A tryptophan on a beta strand, with valines, phenylalanines and a methionine nearby, marks the site considered here on the quinol monooxygenase YgiN from Pseudomonas. The site spans strands, helices and loops, and mixes these nonpolar side chains with polar and charged ones. The binder is a nanobody, a single antibody domain whose framework carries the loops CDR1, CDR2 and CDR3.

Target sequence: MNVQSASRVVLVHTHEHLLADCGQLLRDSVDLANDDAGCVDCQLHSDAPGLGRWIIQGVWLSEDSMRMSVERVFQPLFDGLIASNALLSIRVCQDERTAGVFEDKPNHAAFDTFF

Starting nanobody: QVQLQESGGGLVQPGGSLRLSCAASGFTFSSNSMYWVRQAPEKGLEWVSTINSRGDTKYYKDSVKGRFTVSRDNAKNTLYLQMNSLKPEDAAQYYCAKTPDFGDVPEGDEELFEYRGQGTQVTVSS

Here is the predicted structure of the unmutated complex.
């Protein structure tokens, strides 16, 4: 008996100076997430590649499967991006309408102060 | 609702030591990376240290590496920062924090380090 699937949209904004490195890390992480047995599909998109704006879209068989992917794959990804001064913001949404377009300035200003 | 409460700050002389604690509730602490960030007067938030959920991977800002040690006790839902060889530039309000994770995050926008406590003041003076 399958439980209700879980889906998320994650908006990731990385520094423009690190686009190639960040893009590779994000793609590698999405590839790793797709290896999880409970991951139905995980995709990486870039809606503004010159501006370091990335979208991760994921669907899992269950909330538990999603939590396993987060712990194994995505939390280490974000930890590393923060530690390398590459991450400007993260927004987590449950559907594409709430994901919107990158428009928020407060996260950007706070993160810039770190680096 | 996420609750984080920092403690253990105080006044020390240069070269002194302090141990900060952060009590966590309202989320699954053992499934989350945790962060120490700090804010000095006239400056924004500055990332200091990260520890992963299991506590086996740790990151430090270069200026504190070798002097600060982050640790956690998942049985007590508590995060720690041991600060040794303190310098005047380490003086700040220190916060423990978490980032959004998309496993537990409610619907809506959540920002980097939005989840943090009231902080604890570290003052370093002769």
């Amino acid at each position: 008996m399958n439980v209700q699937s879980a889906s998320r949209v994650v908006l990731v904004h990385t520094h423009e100076h690190l686009l190639a490195d960040c893009g590779q890390l994000l793609r590698d992480s999405v590839d790793l997430a797709n290896d999880d047995a409970g991951c139905v599909d995980c995709q990486l998109h870039s809606d503004a590649p010159g501006l370091g704006r990335w979208i991760i879209q994921g669907v899992w068989l269950s909330e538990d499967s999603m939590r396993m992917s987060v712990e194994r794959v995505f939390q280490p990804l974000f930890d590393g991006l923060i530690a390398s001064n590459a991450l400007l913001s993260i927004r987590v949404c449950q559907d594409e309408r709430t994901a919107g377009v990158f428009e928020d300035k407060p996260n950007h200003a706070a993160f810039d102060t770190f680096f | 609702q996420v609750q984080l409460q920092e403690s253990g700050g105080g006044l020390v002389q240069p070269g002194g030591s302090l141990r900060l604690s952060c009590a966590a509730s309202g989320f699954t602490f053992s499934s989350n990376s945790m962060y120490w960030v700090r804010q000095a007067p006239e400056k924004g938030l500055e990332w200091v240290s990260t520890i992963n959920s299991r506590g086996d991977t740790k990151y430090y800002k270069d200026s504190v590496k070798g002097r600060f040690t982050v640790s956690r006790d998942n049985a007590k839902n508590t995060l720690y920062l041991q600060m040794n060889s303190l310098k005047p530039e380490d003086a700040a309000q220190y916060y423990c924090a978490k980032t959004p994770d998309f496993g537990d995050v409610p619907e809506g926008d959540e920002e980097l380090f939005e989840y943090r406590g009231q902080g604890t003041q570290v003052t370093v003076s002769s």

All structures and outcomes described here are computed predictions, and none has been tested in the laboratory. Residues are numbered sequentially along each chain, without an antibody numbering scheme. Each trial makes a change to the reference, meaning the best design so far, and is compared with it.

## Trial 1: Leu112Pro

In the starting nanobody, Leu112 of CDR3 rests against a nonpolar patch formed by the target's Ile82, Leu87 and Phe111. Changing it to proline gives a design that comes out behind in the prediction, so leucine stays.

The variant cannot be placed on the target with confidence, which leaves its contacts unknown. Proline has less reach than leucine and constrains the backbone, and either property could spoil the fit.

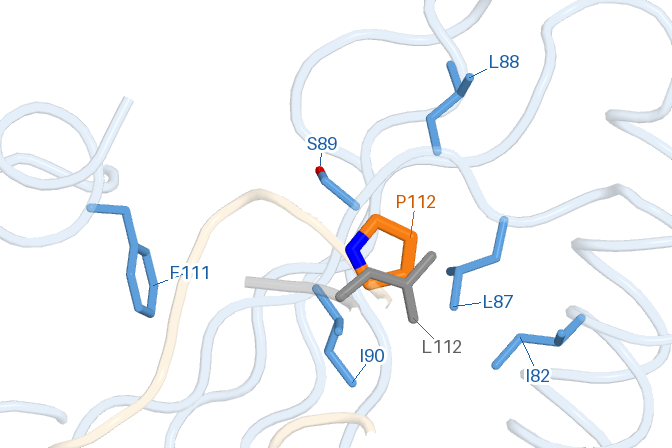
Leu112Pro near the target's Ile82, Leu87 and Phe111, with the old side chain in gray, the new one in orange and target residues in blue. In every panel, a dashed line is a polar contact in that particular model; the text goes by what most predictions agree on, which may be fewer bonds.

## Trial 2: Asp109Glu

Asp109Glu lengthens an acidic CDR3 side chain that has no consistent contact with the target. The variant comes out level with the reference and is not carried forward.

Glu109 reaches the target's Arg91, lying against it and forming a salt bridge. That this brings no advantage may reflect the cost of taking water away from both charges and immobilizing flexible side chains.

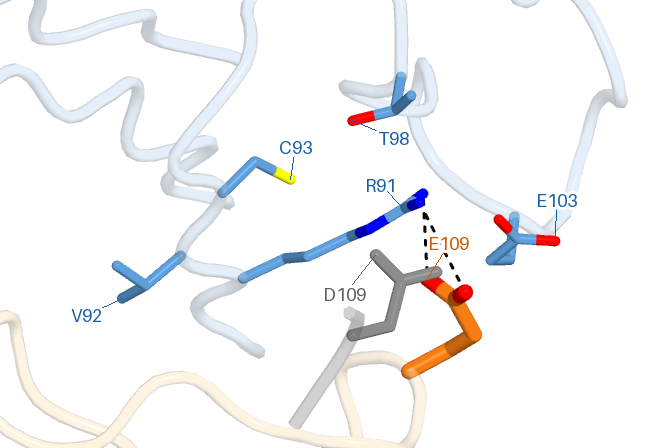
Asp109Glu with the target's Arg91, Val92 and Cys93.

## Trial 3: Phe102Gln

Phe102 of CDR3 sits among the target's Val10, Trp60, Met66, Val70, Phe74, Phe78 and Val92, while its backbone hydrogen bonds to Arg8. With glutamine in its place, the nanobody is expected to be a weaker binder, and the reference stands.

No reliable arrangement of the complex emerges. A polar amide is probably a poor substitute for an aromatic ring in a hydrophobic pocket, where it would shed water and find few hydrogen bond partners.

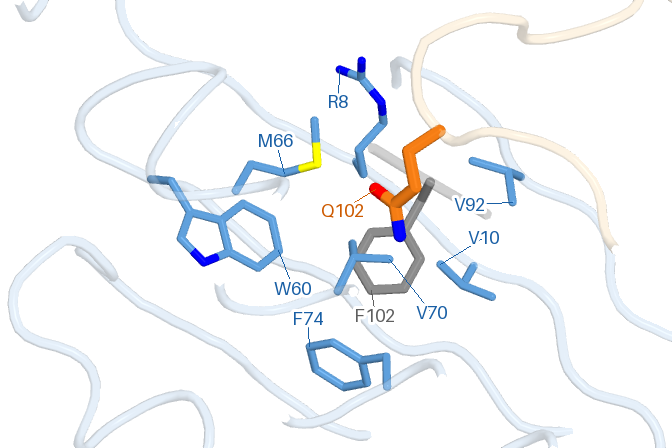
Phe102Gln among the target's Arg8, Val10, Trp60, Met66, Val70, Phe74 and Val92.

## Trial 4: Tyr59Arg

Arginine replaces Tyr59, a CDR2 residue that lies against Asp79 and Ala83 on a target helix. The result is inferior by the score, and tyrosine is retained.

One might expect arginine to pair with Asp79, but the prediction yields no trustworthy placement in which to look for that bond. A plausible reading is that the flat ring covers this stretch of helix better than a flexible, charged chain does.

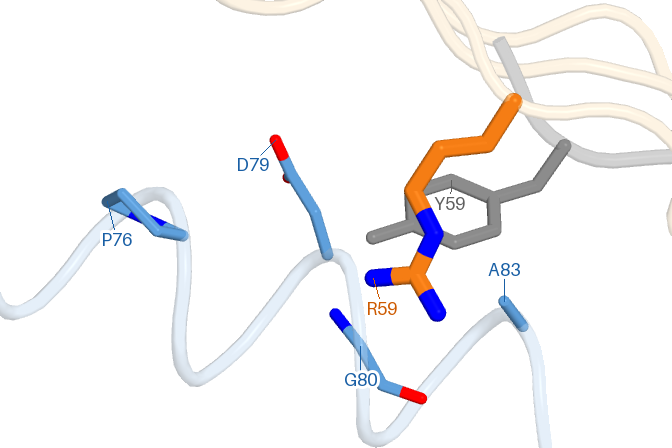
Tyr59Arg beside the target's Pro76, Asp79, Gly80 and Ala83.

## Trial 5: Glu107Asp

Glu107Asp shortens a CDR3 side chain that makes no lasting contact with the target. The prediction puts the two designs about even, so the reference keeps glutamate.

Asp107 finds no steady partner either, although the nanobody shifts its position on the target. With the charge preserved and the side chain unengaged, its length seems to matter little.

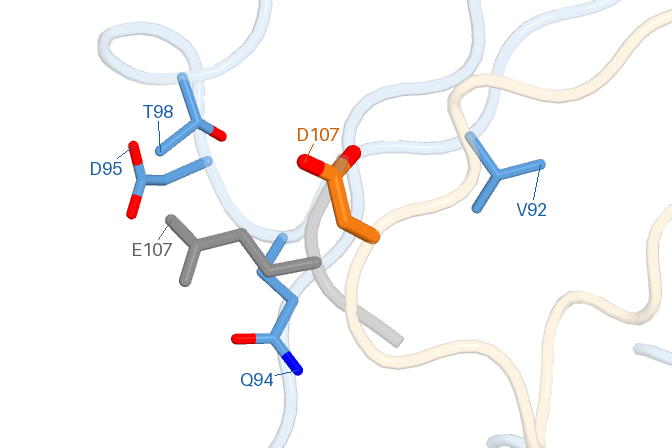
Glu107Asp with the target's Val92, Gln94, Asp95 and Thr98.

## Trial 6: Glu110Trp

Glu110 of CDR3 only grazes the target's Ile90, and here it becomes tryptophan. By the score the variant is comparable to the reference, and the change is set aside.

Despite its size, Trp110 makes the same glancing contact. The side chain may point largely away from the target, where extra hydrophobic surface has little to cover.

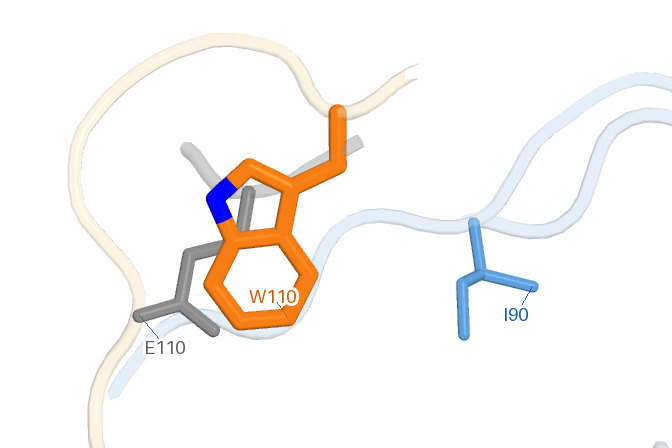
Glu110Trp near the target's Ile90.

## Trial 7: Gly103Phe

Gly103Phe adds a ring to CDR3 where glycine just brushes the target's Arg8, Glu63, Met66 and Arg67. Predicted binding is about as strong as before, and glycine remains.

Phe103 settles against the target's Met66 and Arg67, and the nanobody's Val105 gains contact with the target's Cys93. These added contacts do not explain the tie, though losing glycine's backbone freedom might offset them.

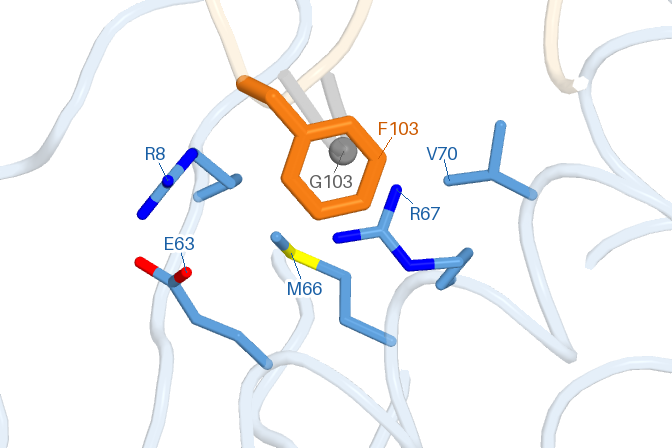
Gly103Phe with the target's Arg8, Glu63, Met66, Arg67 and Val70.

## Trial 8: Tyr59Asn

Tyr59Asn puts a small, neutral amide in place of the CDR2 ring that covers the target's Asp79 and Ala83. This design comes out behind in the prediction and is dropped.

Its position on the target is uncertain, as it is with arginine. Since a long charged residue and a short polar one both fall short, the likely common cause is loss of the tyrosine's broad packing surface.

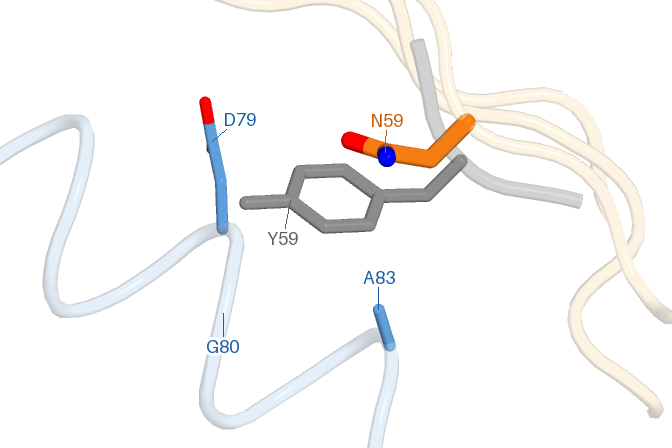
Tyr59Asn beside the target's Asp79, Gly80 and Ala83.

## Trial 9: Ser53Lys

Ser53 in CDR2, which makes only faint contact with the target's Glu71, is changed to lysine. The variant is expected to be a much weaker binder, so serine stays.

There is no dependable model of the complex, and serine's slight contact does not account for so large a loss. Lysine may simply be too long for the space, even with an opposite charge nearby.

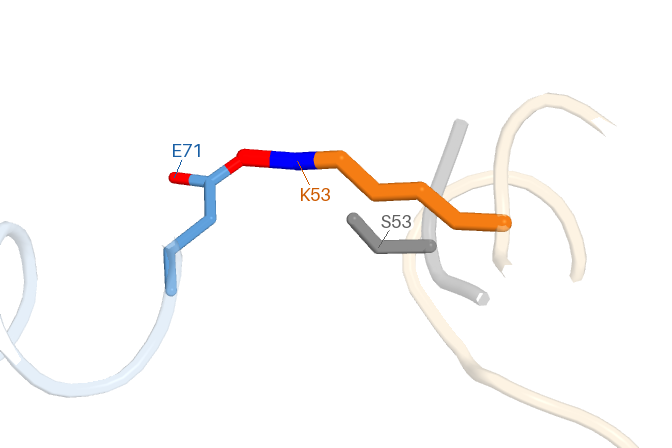
Ser53Lys near the target's Glu71.

## Trial 10: Leu112Ile

Leu112Ile moves the branch point of the CDR3 side chain that meets the target's Ile82, Leu87 and Phe111. The outcome is a near tie in the prediction, and the reference is unchanged.

Ile112 still touches Ile82 and Leu87, and trades Phe111 for the target's Leu88 and Ser89. Set beside the proline result, this suggests that the patch needs a hydrophobic side chain of about this size but tolerates some variation in shape.

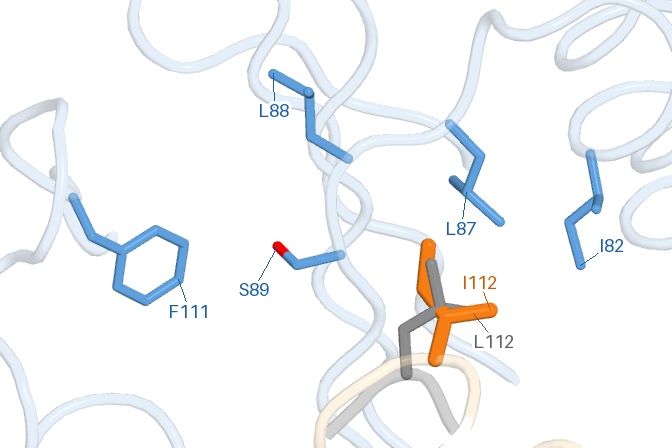
Leu112Ile with the target's Ile82, Leu87, Leu88, Ser89 and Phe111.

## Trial 11: Tyr35Asn

Tyr35 of CDR1 hydrogen bonds to the target's Asp79 and leans on Ile82. With asparagine there, the design comes out far ahead in the prediction and becomes the reference.

Asn35 loses the bond to Asp79 and scarcely reaches Ile82. Elsewhere in CDR1, however, Ser33 and the backbone of Ser31 gain hydrogen bonds to the target's Gln75. The bulky tyrosine may have been holding the loop away from the helix, so that its own contacts came at its neighbors' expense.

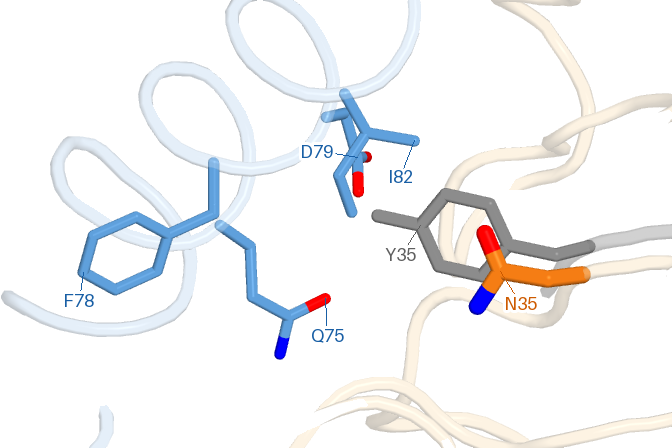
Tyr35Asn with the target's Gln75, Phe78, Asp79 and Ile82.

## Trial 12: Phe102Gly

In the reference, which now carries Asn35, Phe102 of CDR3 contacts the target's Arg8, Val10, Trp60, Val70, Phe74, Phe78 and Val92, and keeps its backbone bond to Arg8. Phe102Gly removes the side chain altogether. The variant is far inferior by the score and is discarded.

The prediction settles on no convincing complex. Glycine could in principle still make the backbone bond, so this result, like that for glutamine, points to the ring's filling of the pocket as the important contribution.

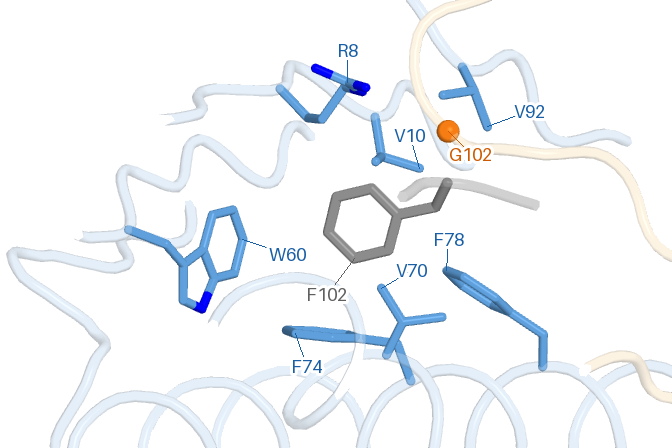
Phe102Gly, laid onto the earlier design's pose, among the target's Arg8, Val10, Trp60, Val70, Phe74, Phe78 and Val92.

## Trial 13: Leu112Gly

Leu112 of CDR3 still lies on the target's Ile82, Leu87 and Phe111, and in this reference it also shares a backbone-to-backbone hydrogen bond with Ile90. Changing it to glycine leaves the design far behind in the prediction, and leucine is kept.

No clear binding geometry is found. Glycine probably leaves the patch uncovered and loosens the backbone, consistent with isoleucine being tolerated here while proline is not.

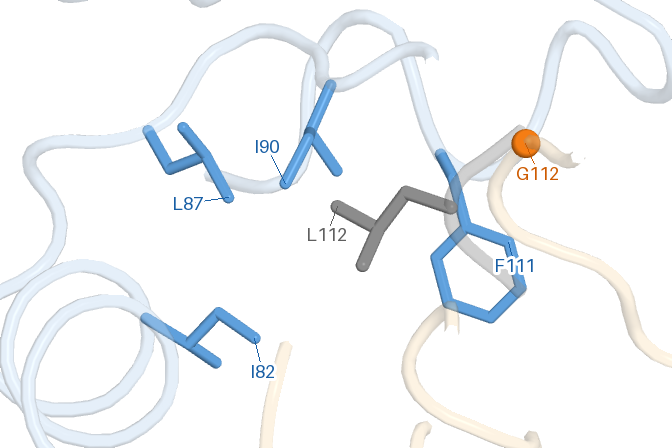
Leu112Gly with the target's Ile82, Leu87, Ile90 and Phe111.

## Trial 14: Thr50Arg

Thr50Arg places a long, positive side chain in CDR2, where threonine sits against the target's Asp79. Much weaker binding is expected, and the reference keeps threonine.

The variant's placement is too uncertain for its contacts to be read. Because compact threonine already reaches Asp79, arginine probably overshoots the acid and crowds the interface.

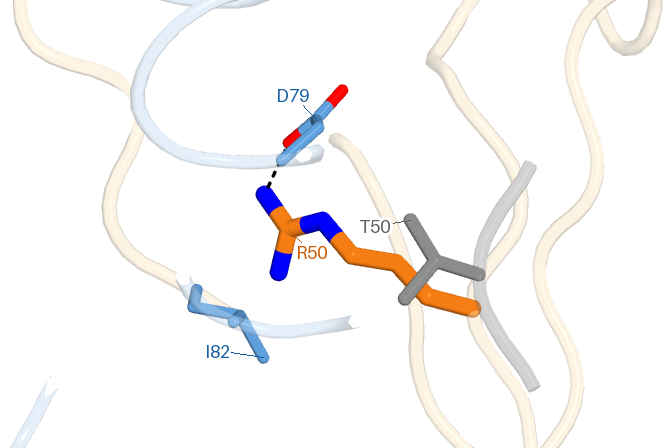
Thr50Arg beside the target's Asp79 and Ile82.

## Trial 15: Asp109Gly

In the current reference, Asp109 of CDR3 lies against the target's Arg91 and Cys93 and forms a salt bridge with Arg91. Asp109Gly takes that side chain away. The design is far superior by the score and becomes the reference.

Gly109 only skims the target's Arg91, Val92 and Cys93, while contacts rearrange around the target's Gln75. The nanobody's Asn32 gains a hydrogen bond to it, and Thr99 gains both packing and a backbone bond there. The bonds that Ser31 and Ser33 acquired in trial 11 are lost, as is the contact of Tyr59 with the target's Asp79.

Glycine's flexibility may let CDR3 take a shape that seats the whole nanobody better. The glutamate trial fits this reading, since a salt bridge from this position brings no advantage there either.

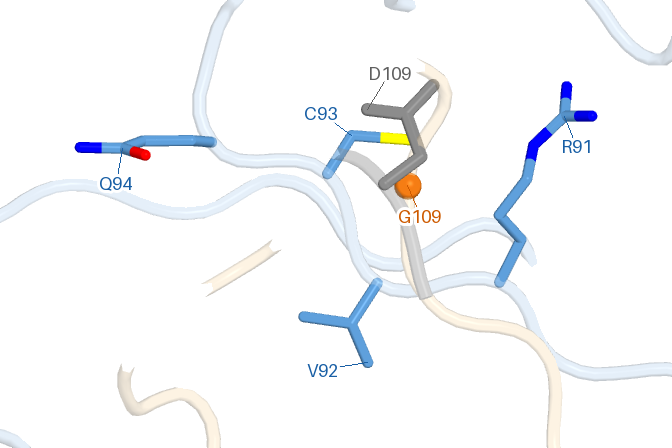
Asp109Gly with the target's Arg91, Val92, Cys93 and Gln94.

The best design overall carries Tyr35Asn and Asp109Gly, and it is expected to be a much stronger binder than the starting nanobody.

Final nanobody: QVQLQESGGGLVQPGGSLRLSCAASGFTFSSNSMNWVRQAPEKGLEWVSTINSRGDTKYYKDSVKGRFTVSRDNAKNTLYLQMNSLKPEDAAQYYCAKTPDFGDVPEGGEELFEYRGQGTQVTVSS

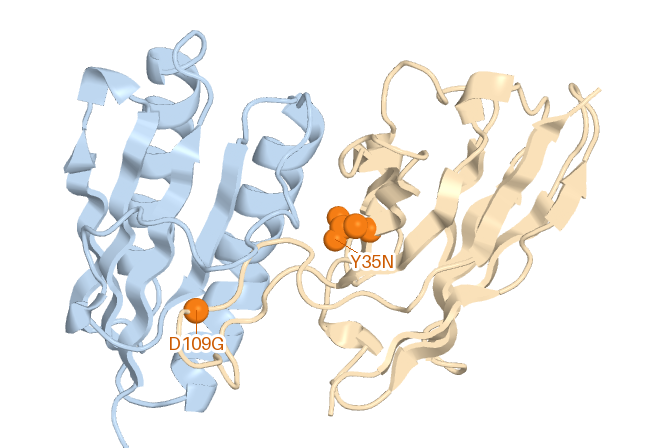
The whole final complex, with the target in pale blue, the nanobody in pale orange and the changes Tyr35Asn and Asp109Gly as orange spheres.

Against this target, the predictions favor hydrophobic anchors in CDR3: an aromatic ring at position 102 for the pocket lined by the target's Trp60, Phe74 and Phe78, and leucine or isoleucine at 112 for the patch around Ile82 and Leu87. They also favor tyrosine at 59, which joins the framework's Trp47 against the target's Ala83.

Polar contacts surround these anchors in the final model. The nanobody's Asn32 and the backbones of Ser33, Thr99 and Pro100 hydrogen bond to the target's Gln75. The backbones of its Glu110 and Leu112 pair with the target strand at Val92 and Ile90, and its Glu111 forms a salt bridge with Arg91.

The predictions prefer the smaller asparagine at nanobody position 35 and glycine at 109, probably because they let neighboring residues settle, and are indifferent to the changes tried at 103, 107 and 110. They argue against stripping the anchors at 102 and 112, giving up the ring at 59, or putting long, positive side chains at 50 and 53, however close an acidic target residue may be.